# Reading a Greasy Groove with a Charged Rim: A Minibinder against a VapC Toxin

## The problem at this site

The target is a type II toxin-antitoxin system VapC family toxin from Ferrovibrio sp.; the sequence shown may be one domain of it. VapC toxins are typically ribonucleases held in check by a partner antitoxin.

The chemical problem is one of mixed character. The target's surface here offers greasy side chains, among them Leu15, Phe16, Ile26, Leu29, Leu74, Trp75 and Ile79. Around them stand charged groups: Glu23, Glu30 and Glu70 are negative, as is Asp64, while Arg63 is positive. A binder has to cover the grease without stranding the charges.

Target sequence: MQRPIYLDTNIALSLFLAEAQSEESITWLEQQDTGALWISGWVQMEYLDVLGRKIRRGDITRRDAVTARESFLLWQNQIAGLVRIQSDVFPIASAMLETFDGGLTAPDALHLAICARHDLALKTYDRDLAKIARKYGIANSR

The binder is a 66-residue minibinder: a loop at the amino terminus, then three helices joined by loops.

Starting binder sequence: EALFIPKRAKKKLKKYSPEALKNLVEKIFKNAGLEIKNQDEESLKSAFNAYWLIIKNKDGEKILKK

Computed backbone of the complex, before any changes:
């Protein structure tokens, strides 16, 4: 049984919005076992935050954002597991940020802390985030 | 276009009349306890992408038969 895989928000976005890596995401998704995919409430919130930013920048319309939101809800309801975030992830994320490297943001530190706390592999296209994940013993899904 | 539809899903979409697509998408959302608010052609095609992803990772036909 493969290790559960946590999807960062950009992977989720690429499934429903046209991004450079959208077709790659579909190909990758088709290779994963049923029940292997996980998100968190943080991904759900960040997805909405990114849609809002795209609307304000004029990259998408409000109408398209609503559709992308509804499609994501259906998909996650039927396919993705939902990680129950424990309060101890916040000290874990804080410890990562205490390095003051400047390469890790609080949103990303929380993703990594969730992965570490729940023994999840990370799927991301962000090479710097993947490198940091490996430093903390978080496996990367390719 | 802002909404993503995989190439292989576009191919499958050709098999559906507009009315058949609307009925399919409504059924999928109702089975999940959800609704789709935007029922224009592009929104329905995009929502079909969610269905496509479900059938590729799960037995989506059982969801439809409920």
């Amino acid at each position: 049984m493969q290790r559960p895989i946590y999807l960062d928000t950009n992977i989720a976005l690429s499934l429903f919005l046209a991004e450079a890596q959208s077709e790659e995401s579909i190909t990758w998704l088709e290779q994963q076992d049923t029940g292997a995919l996980w998100i968190s409430g943080w991904v759900q919130m960040e997805y909405l935050d990114v849609l809002g930013r795209k609307i304000r920048r004029g990259d998408i319309t409000r109408r398209d954002a609503v559709t992308a939101r509804e499609s994501f809800l259906l998909w996650q309801n039927q396919i993705a597991g939902l990680v129950r975030i424990q309060s101890d992830v916040f000290p874990i994320a804080s410890a990562m940020l205490e390095t003051f490297d400047g390469g890790l943001t609080a949103p990303d530190a929380l993703h990594l802390a969730i992965c570490a706390r729940h023994d999840l592999a990370l799927k991301t296209y962000d090479r710097d985030l993947a490198k940091i994940a490996r430093k903390y013993g978080i496996a990367n899904s390719r | 276009e802002a909404l993503f539809i995989p190439k292989r899903a576009k191919k499958k979409l050709k098999k559906y009349s507009p009315e058949a697509l609307k009925n399919l998408v409504e059924k999928i959302f109702k089975n999940a306890g959800l609704e789709i608010k935007n029922q224009d052609e592009e929104s329905l095609k995009s929502a079909f992408n969610a269905y496509w992803l479900i059938i590729k990772n799960k037995d989506g036909e059982k969801i439809l038969k409920k």

Structures and outcomes alike are computed; no measurement confirms them. Each trial applies one or more mutations to the reference, the best design so far, and a variant predicted to be better becomes the new reference.

## The third helix and the two flanking loops

Trial 1 combines p.Gln39Glu/p.Ile54Thr. When the pair is modeled, the complex with the target is stabilized, and the variant becomes the reference. Binder residue 54, on the third helix, starts as an isoleucine against the target's Gln78 and Ile79. As threonine it lies against Trp75 and Gln78 and hydrogen-bonds to Gln78. Residue 39, in the loop before that helix, only grazes the target's Arg63 before and after. A small polar side chain plausibly suits the Gln78 amide, but the two mutations are not separated.

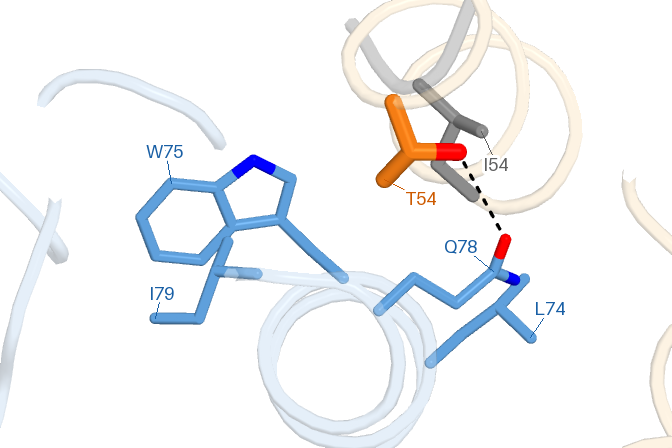
Close-up of p.Ile54Thr, with the old side chain gray, the new one orange and the target's Leu74, Trp75, Gln78 and Ile79 blue. The close-ups each come from a single predicted structure, whose polar contacts are dashed; the text counts only contacts that most of the models share.

Trial 2 combines p.Phe4Asn/p.Leu34Ile. Judged against the reference, this variant's predicted hold on the target is looser, so the reference stands. The binder's Phe4, in the amino-terminal loop, covers a broad patch of the target: Leu15, Phe16, Leu17, Ala18, Ser22, Glu23 and Ile26. Asn4 keeps only Leu15, Phe16 and Leu17, though its side chain gains hydrogen bonds to the backbone of Ser14 and Leu15. Residue 34, in the loop after the second helix, keeps Leu73 and Leu74 and adds Glu70. The likely cost is the lost greasy cover at position 4, although the mutations are tested together.

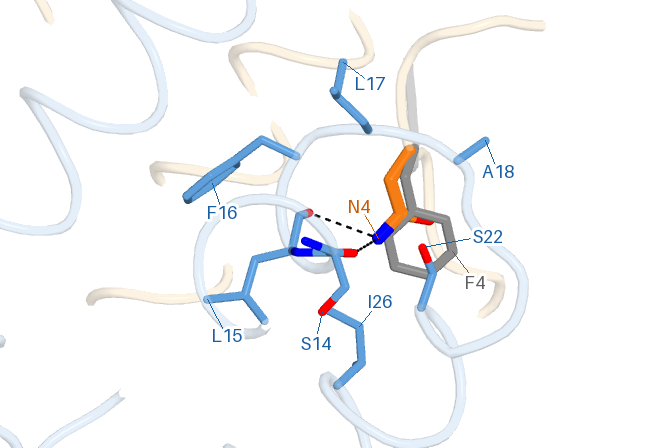
Close-up of p.Phe4Asn with the target's Ser14, Leu15, Phe16, Leu17, Ala18, Ser22 and Ile26.

Trial 3 combines p.Pro6Leu/p.Lys37Arg. Flag on this pair: a possible large loss of affinity, by prediction, and the reference is kept. In the reference, the binder's Pro6, in the first loop, rests on the target's Ile26. Lys37, in the loop between the second and third helices, lies along Val66 and Glu70 and hydrogen-bonds to Glu70 through its backbone. The model finds no trustworthy placement for the variant, so there are no new contacts to compare. Leucine is still greasy and arginine still positive, so simple chemistry does not explain the size of the drop.

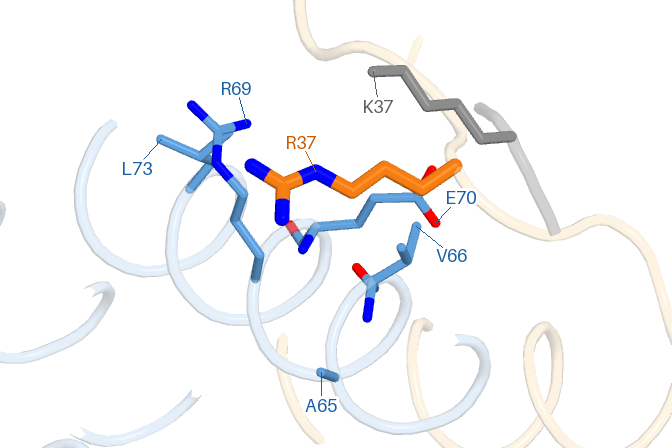
Close-up of p.Lys37Arg, the variant laid onto the earlier design's pose, with the target's Ala65, Val66, Arg69, Glu70 and Leu73.

## Across the second and third helices

Trial 4 tests p.Ser43Thr alone. Adding it to the binder should make binding weaker, according to the model, and the reference is unchanged. Residue 43 sits near the start of the third helix, where serine touches the target's Thr67 and hydrogen-bonds to it. Threonine does both as well. The losses appear next door: the binder's Phe29 leaves Glu70, and Asn38 gives up hydrogen bonds to Arg63. The extra bulk of threonine may disturb these neighbors.

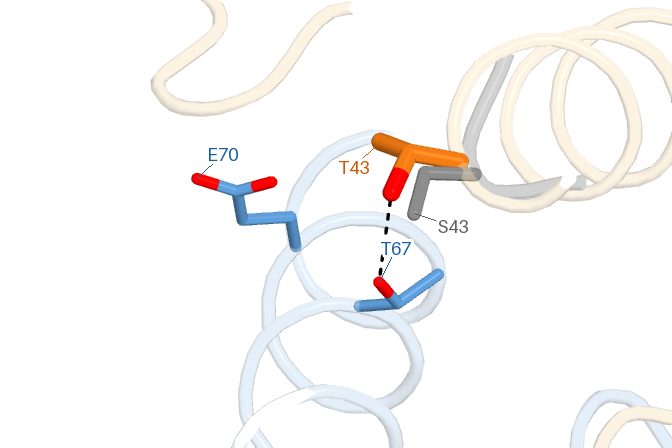
Close-up of p.Ser43Thr with the target's Thr67 and Glu70.

Trial 5 combines p.Phe29Trp/p.Leu53Ala. In this variant, the predicted interaction with the target is strongly weakened, and the reference stays. The binder's Leu53, midway along the third helix, reaches the target's Leu15, Phe16, Ile26, Leu29 and Trp75. Alanine makes only marginal contact with the last three. On the second helix, Trp29 keeps Leu74 but loses Glu70. Alanine is probably too small to fill the space leucine leaves, though the share due to tryptophan is unknown.

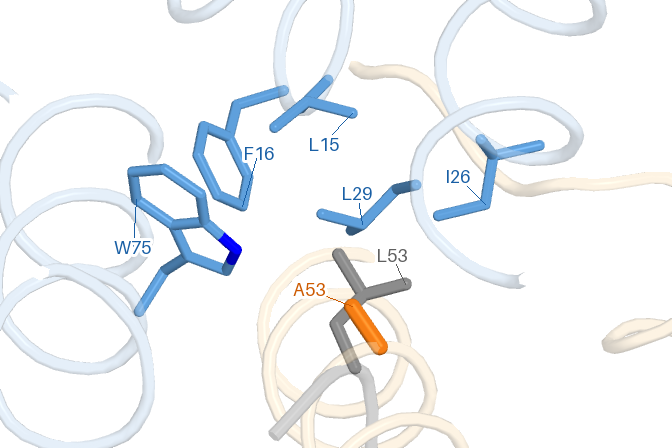
Close-up of p.Leu53Ala with the target's Leu15, Phe16, Ile26, Leu29 and Trp75.

Trial 6 tests p.Ala32Gln alone. When it is modeled, the complex with the target is essentially unaffected, so the reference is retained. Residue 32 lies at the end of the second helix, where alanine comes only marginally near the target's Leu74 and Asn77. Glutamine settles against both and hydrogen-bonds to Asn77. The added contacts bring no predicted benefit, and they do not show why.

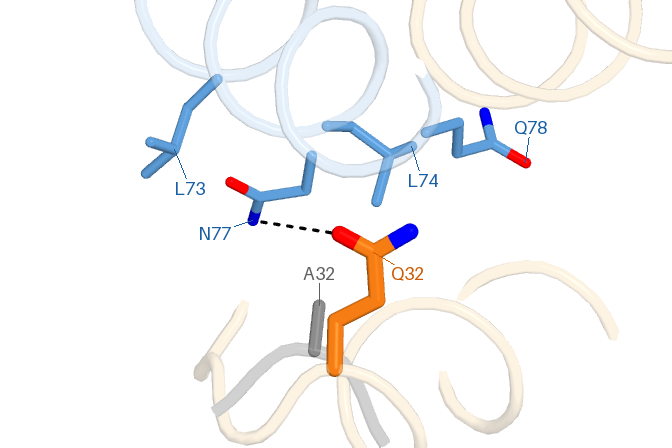
Close-up of p.Ala32Gln with the target's Leu73, Leu74, Asn77 and Gln78.

Trial 7 tests p.Phe29Gln alone. Judged against the reference, the variant's hold on the target is predicted to be far looser, and it is not carried forward. The binder's Phe29 lies on the target's Glu70 and Leu74; Gln29 has no lasting contact with the target. Nearby, Lys37 loses its backbone hydrogen bond to Glu70, and Asn38 loses part of its grip on Arg63. A polar side chain is likely a poor substitute for an aromatic ring beside greasy Leu74.

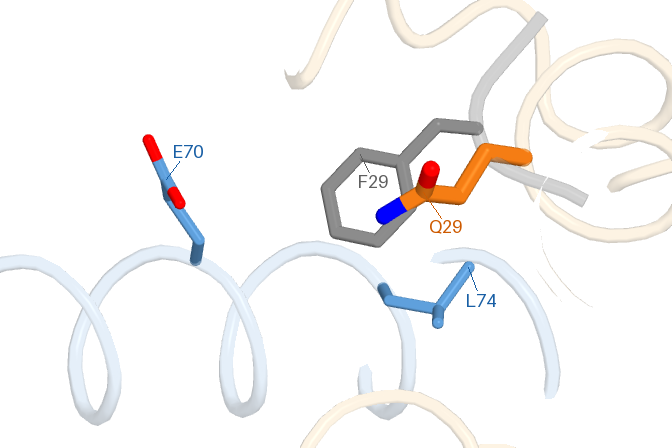
Close-up of p.Phe29Gln with the target's Glu70 and Leu74.

## The amino-terminal loop and the Arg63 corner

Trial 8 tests p.Leu3Arg alone. Flag on this mutation: a possible large affinity loss, as computed, with the reference left in place. The binder's Leu3, in the amino-terminal loop, nestles against the target's Asp64 and Thr67. Arginine might seem attractive beside a negative aspartate, yet the model cannot place this variant reliably. The contacts therefore cannot say what goes wrong.

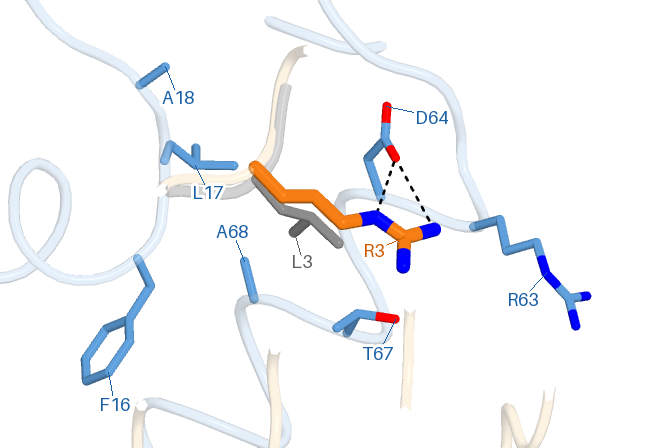
Close-up of p.Leu3Arg with the target's Phe16, Leu17, Ala18, Arg63, Asp64, Thr67 and Ala68.

Trial 9 combines p.Asp40Ser/p.Ser46Pro/p.Thr54Phe. Adding all three to the binder should make binding much weaker, the model suggests, and the reference holds. The binder's Asp40, in the loop leading to the third helix, forms a salt bridge with the target's Arg63; Ser40 has no stable contact. On the third helix, Pro46 moves onto Thr67 and keeps a backbone hydrogen bond to Ser71, but the bond from the serine side chain goes. Phe54 touches Gln78 and Ile79, losing Trp75 and the hydrogen bond to Gln78. Losing the negative charge opposite Arg63 is a reasonable suspect, but the three effects cannot be separated.

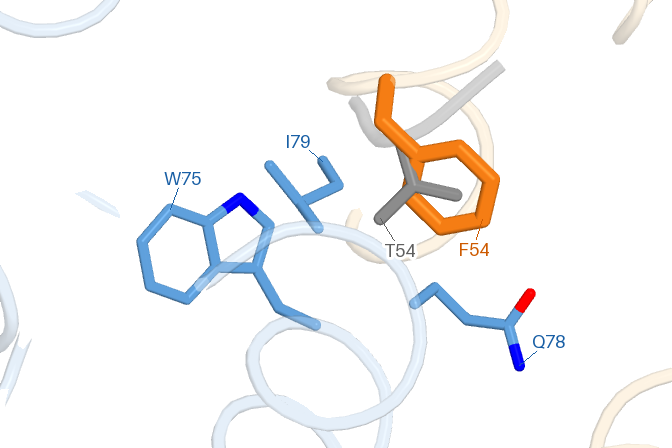
Close-up of p.Thr54Phe with the target's Trp75, Gln78 and Ile79.

Trial 10 combines p.Arg8Tyr/p.Asn38Trp. In this variant, the interaction with the target is predicted to be severely weakened, and the reference remains. The binder's Arg8, at the start of the first helix, pairs with the target's Glu30 in a salt bridge. Asn38, in the loop before the third helix, hydrogen-bonds to the backbone of Arg63 and to the side chains of Arg63 and Thr67. The variant has no dependable modeled pose. Tyrosine lacks arginine's positive charge and tryptophan lacks asparagine's amide, so both polar links are probably compromised.

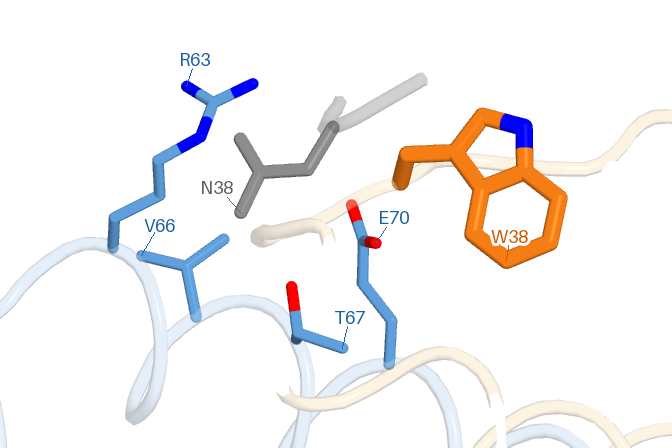
Close-up of p.Asn38Trp, the variant laid onto the earlier design's pose, with the target's Arg63, Val66, Thr67 and Glu70.

Trial 11 combines p.Leu3Arg/p.Phe4Leu/p.Ala50Val. When the three are modeled together, the complex with the target is strongly destabilized, and the reference does not change. Leu3 and Phe4 of the binder hold their places in the first loop as before, while Ala50, on the third helix, sits against the target's Phe16, Ser71 and Leu74. Again the variant's position is too uncertain to read. Since p.Leu3Arg alone already gives a large predicted loss, it could account for much of this one; the other two mutations remain unresolved.

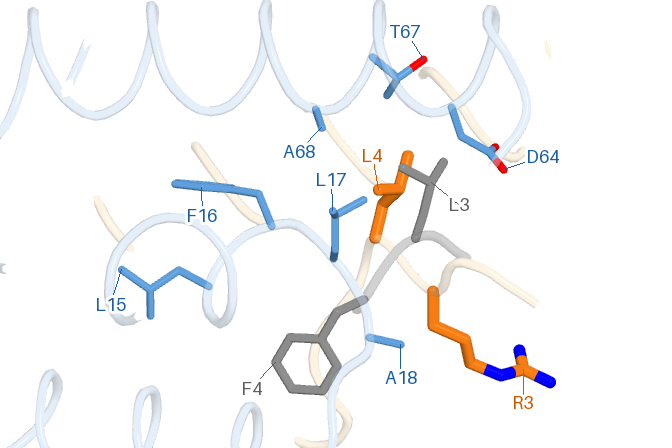
Close-up of p.Phe4Leu and p.Leu3Arg with the target's Leu15, Phe16, Leu17, Ala18, Asp64, Thr67 and Ala68.

## From the first residue to the middle of the third helix

Trial 12 combines p.Glu1Ser/p.Ile28Ala. Judged against the reference, this variant's hold on the target is predicted to be firmer, and it becomes the new reference. The binder's first residue changes from a glutamate grazing the target's Ala18 to a serine hydrogen-bonded to Asp64. On the second helix, Ala28 only skims Leu74, where Ile28 rested firmly. Elsewhere, the backbones of Ala2 and Lys7 gain hydrogen bonds to Asp64 and Glu23, while Ser46 loses its bonds to Ser71. Removing a negative charge near Asp64 may help, but the pair is not split.

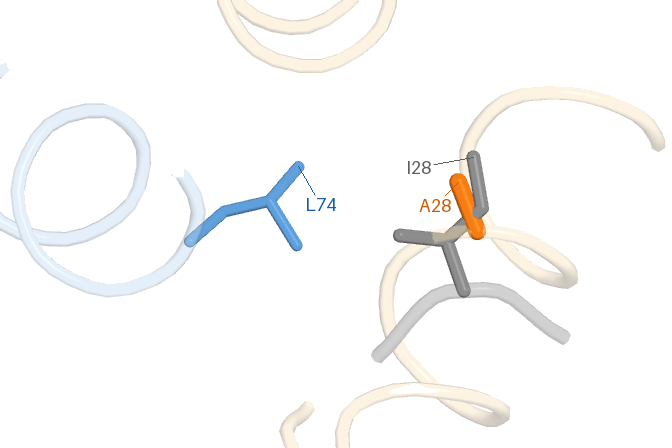
Close-up of p.Ile28Ala with the target's Leu74.

Trial 13 tests p.Ser46Gly alone. Flag on this mutation: a possible affinity gain, by prediction, and the variant is now the reference. In the previous reference, the binder's Ser46, on the third helix, has only slight contact with the target's Phe16, Thr67 and Ser71. Gly46 keeps a trace of Ser71 alone. The hydrogen bond from Ser1 to Asp64 also disappears, as does Ala50's contact with Leu74. The contacts thin out, so they do not explain the gain; a smaller residue may simply ease the fit.

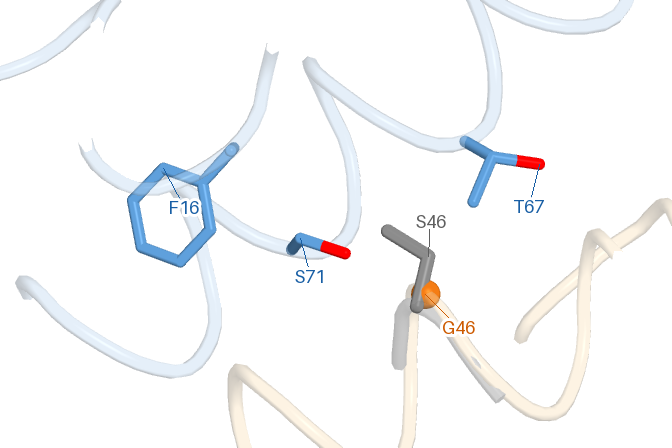
Close-up of p.Ser46Gly with the target's Phe16, Thr67 and Ser71.

Trial 14 combines p.Gly46Met/p.Leu53Met. Adding both to the binder should make binding weaker, in the model's estimate, so the reference stands. Met46 leans on the target's Phe16 and Thr67. Met53 keeps the leucine's contacts with Phe16, Ile26, Leu29 and Trp75 and adds Leu15. Yet at the binder's other end, the backbones of Ala2 and Lys7 lose their hydrogen bonds to Asp64 and Glu23. Bulk at position 46 may disturb the fit, though either methionine could be responsible.

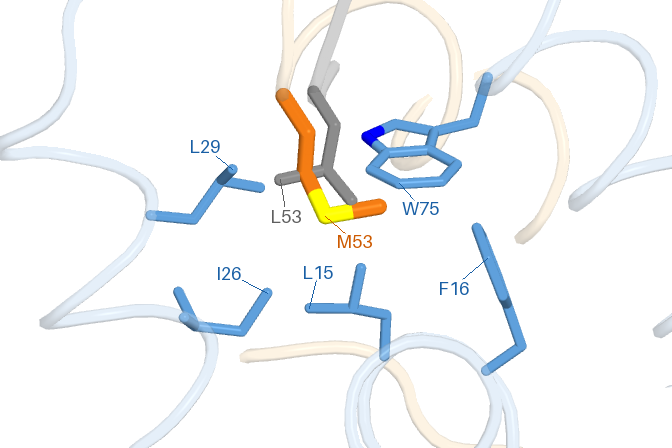
Close-up of p.Leu53Met with the target's Leu15, Phe16, Ile26, Leu29 and Trp75.

## The Asn38 loop and the far end of the third helix

Trial 15 combines p.Asn38Thr/p.Lys58Asp. In this variant, the interaction with the target is predicted to be weakened, and the reference is kept. The binder's Asn38 again bonds to the target's Arg63 and Thr67, while Thr38 finds no stable contact. Lys37 beside it also loses Val66 and Glu70. Residue 58, late in the third helix, has no steady contact in either form. Threonine lacks the amide that asparagine offers, a likely reason for the broken links, but a contribution from the charge reversal at 58 cannot be excluded.

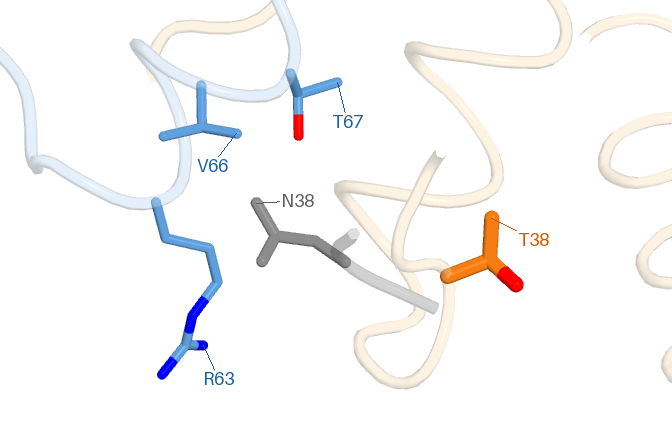
Close-up of p.Asn38Thr with the target's Arg63, Val66 and Thr67.

Trial 16 combines p.Ala32Gln/p.Asn49Gly/p.Asn57Met. When the three are modeled together, the complex with the target is stabilized, and this variant becomes the reference. On the third helix, Asn57 only brushes the target's Leu29, Thr34 and Ile79; Met57 settles against all three and Trp75. Gln32, on the second helix, lies against Leu74 and Gln78. Gly49, on the third helix, gives up the asparagine's side-chain hydrogen bond to the backbone of Leu15. A greasy methionine plausibly suits this greasy patch, but no single mutation can claim the gain.

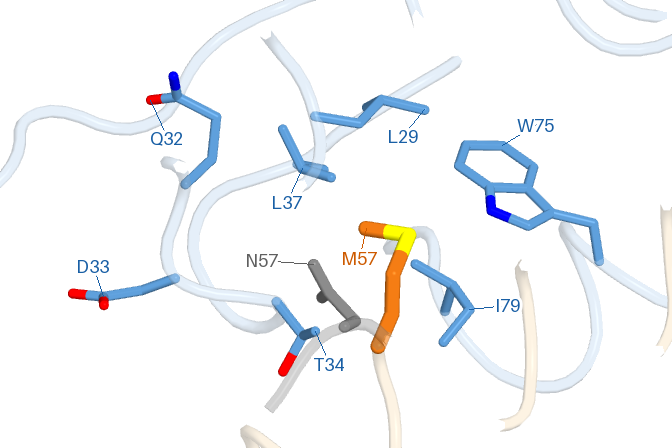
Close-up of p.Asn57Met with the target's Leu29, Gln32, Asp33, Thr34, Leu37, Trp75 and Ile79.

Trial 17 combines p.Leu21Ala/p.Ser43Thr. Judged against the reference, the variant's hold on the target is predicted to be far looser, and the reference remains. The binder's Leu21, on the second helix, has no steady contact with the target, and Ser43 now only grazes Arg63 and Thr67. The model gives no reliable pose for the variant. With so little contact beforehand, the interface offers no explanation for so large a drop.

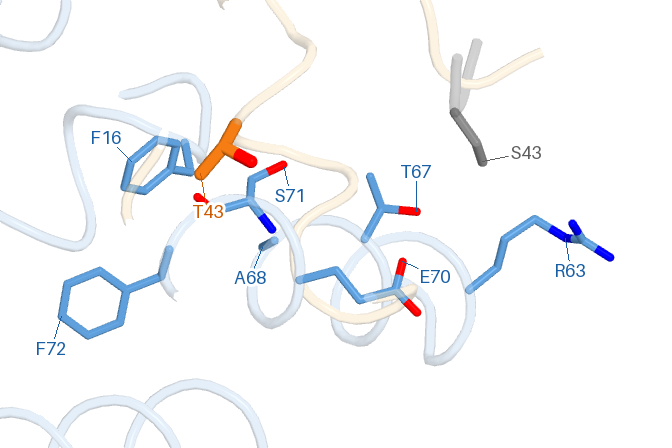
Close-up of p.Ser43Thr, the variant laid onto the earlier design's pose, with the target's Phe16, Arg63, Thr67, Ala68, Glu70, Ser71 and Phe72.

Trial 18 combines p.Ser43Thr/p.Glu61Lys. Flag on this pair: a possible large affinity loss, as modeled, and the reference is not replaced. The binder's Glu61, near the end of the third helix, barely meets the target's Thr34, and Ser43 is as before. The variant's placement is once more uncertain. The contacts do not reveal how the loss divides between the two mutations.

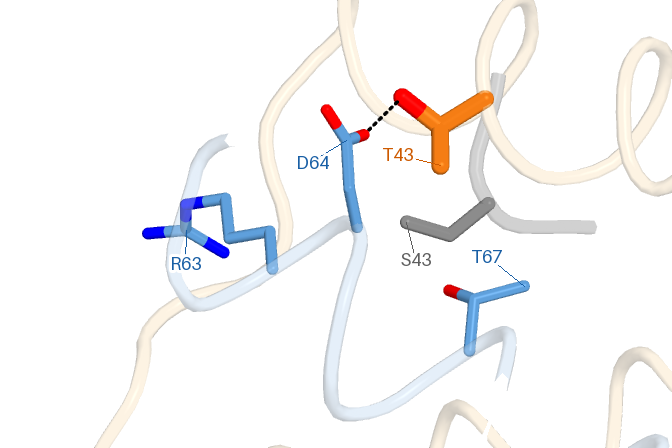
Close-up of p.Ser43Thr with the target's Arg63, Asp64 and Thr67.

The best design overall is therefore the variant from trial 16, predicted to bind far better than the starting binder. It carries p.Glu1Ser, p.Ile28Ala, p.Ala32Gln, p.Gln39Glu, p.Ser46Gly, p.Asn49Gly, p.Ile54Thr and p.Asn57Met.

Final binder sequence: SALFIPKRAKKKLKKYSPEALKNLVEKAFKNQGLEIKNEDEESLKGAFGAYWLTIKMKDGEKILKK

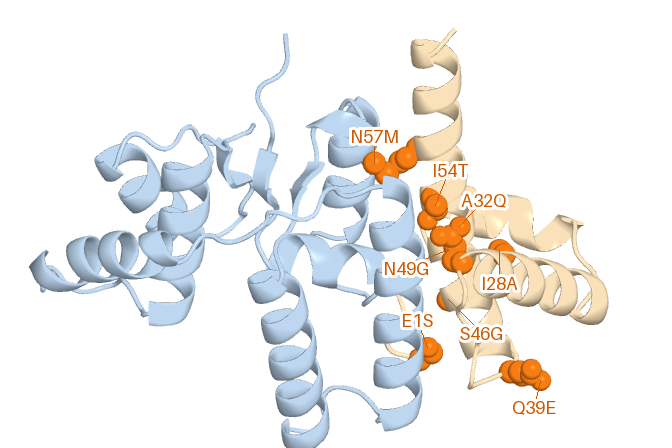
The whole final complex, with the target pale blue, the binder pale orange and the side chains that differ from the start shown as orange spheres.

## What this target wants from a binder

The predictions favor greasy side chains at the binder positions facing the target's greasy groove. Phe29 has the clearest support, since glutamine alone brings a large predicted loss. Leu3 is similarly sensitive to arginine. Phe4 and Leu53 cover much of the groove, and every replacement tried there accompanies a predicted loss, though always alongside other mutations. Methionine at 57 extends the greasy cover toward Leu29 and Trp75, with its own share of the gain unproven.

Around the rim, the predictions favor matched partners: Arg8 for the target's Glu30, Asp40 for Arg63, and Asn38 for Arg63 and Thr67. Replacements at all three coincide with predicted losses, but none is tested alone.

Small side chains have their place too. Serine is preferred over threonine at 43, and glycine over serine at 46, both shown by single mutations. Threonine at 54 and alanine at 28 appear in improved variants, but only in company. Glutamine at 32 is neutral alone in an earlier reference, so its contacts should not be counted as a proven benefit.

What the predictions advise against is polar or charged replacement at Phe29 or Leu3, added bulk at 43, and giving up the partners of Arg63 and Glu30. They also caution against counting contacts: glycine at 46 does better with fewer, and glutamine at 32 gains several to no predicted effect.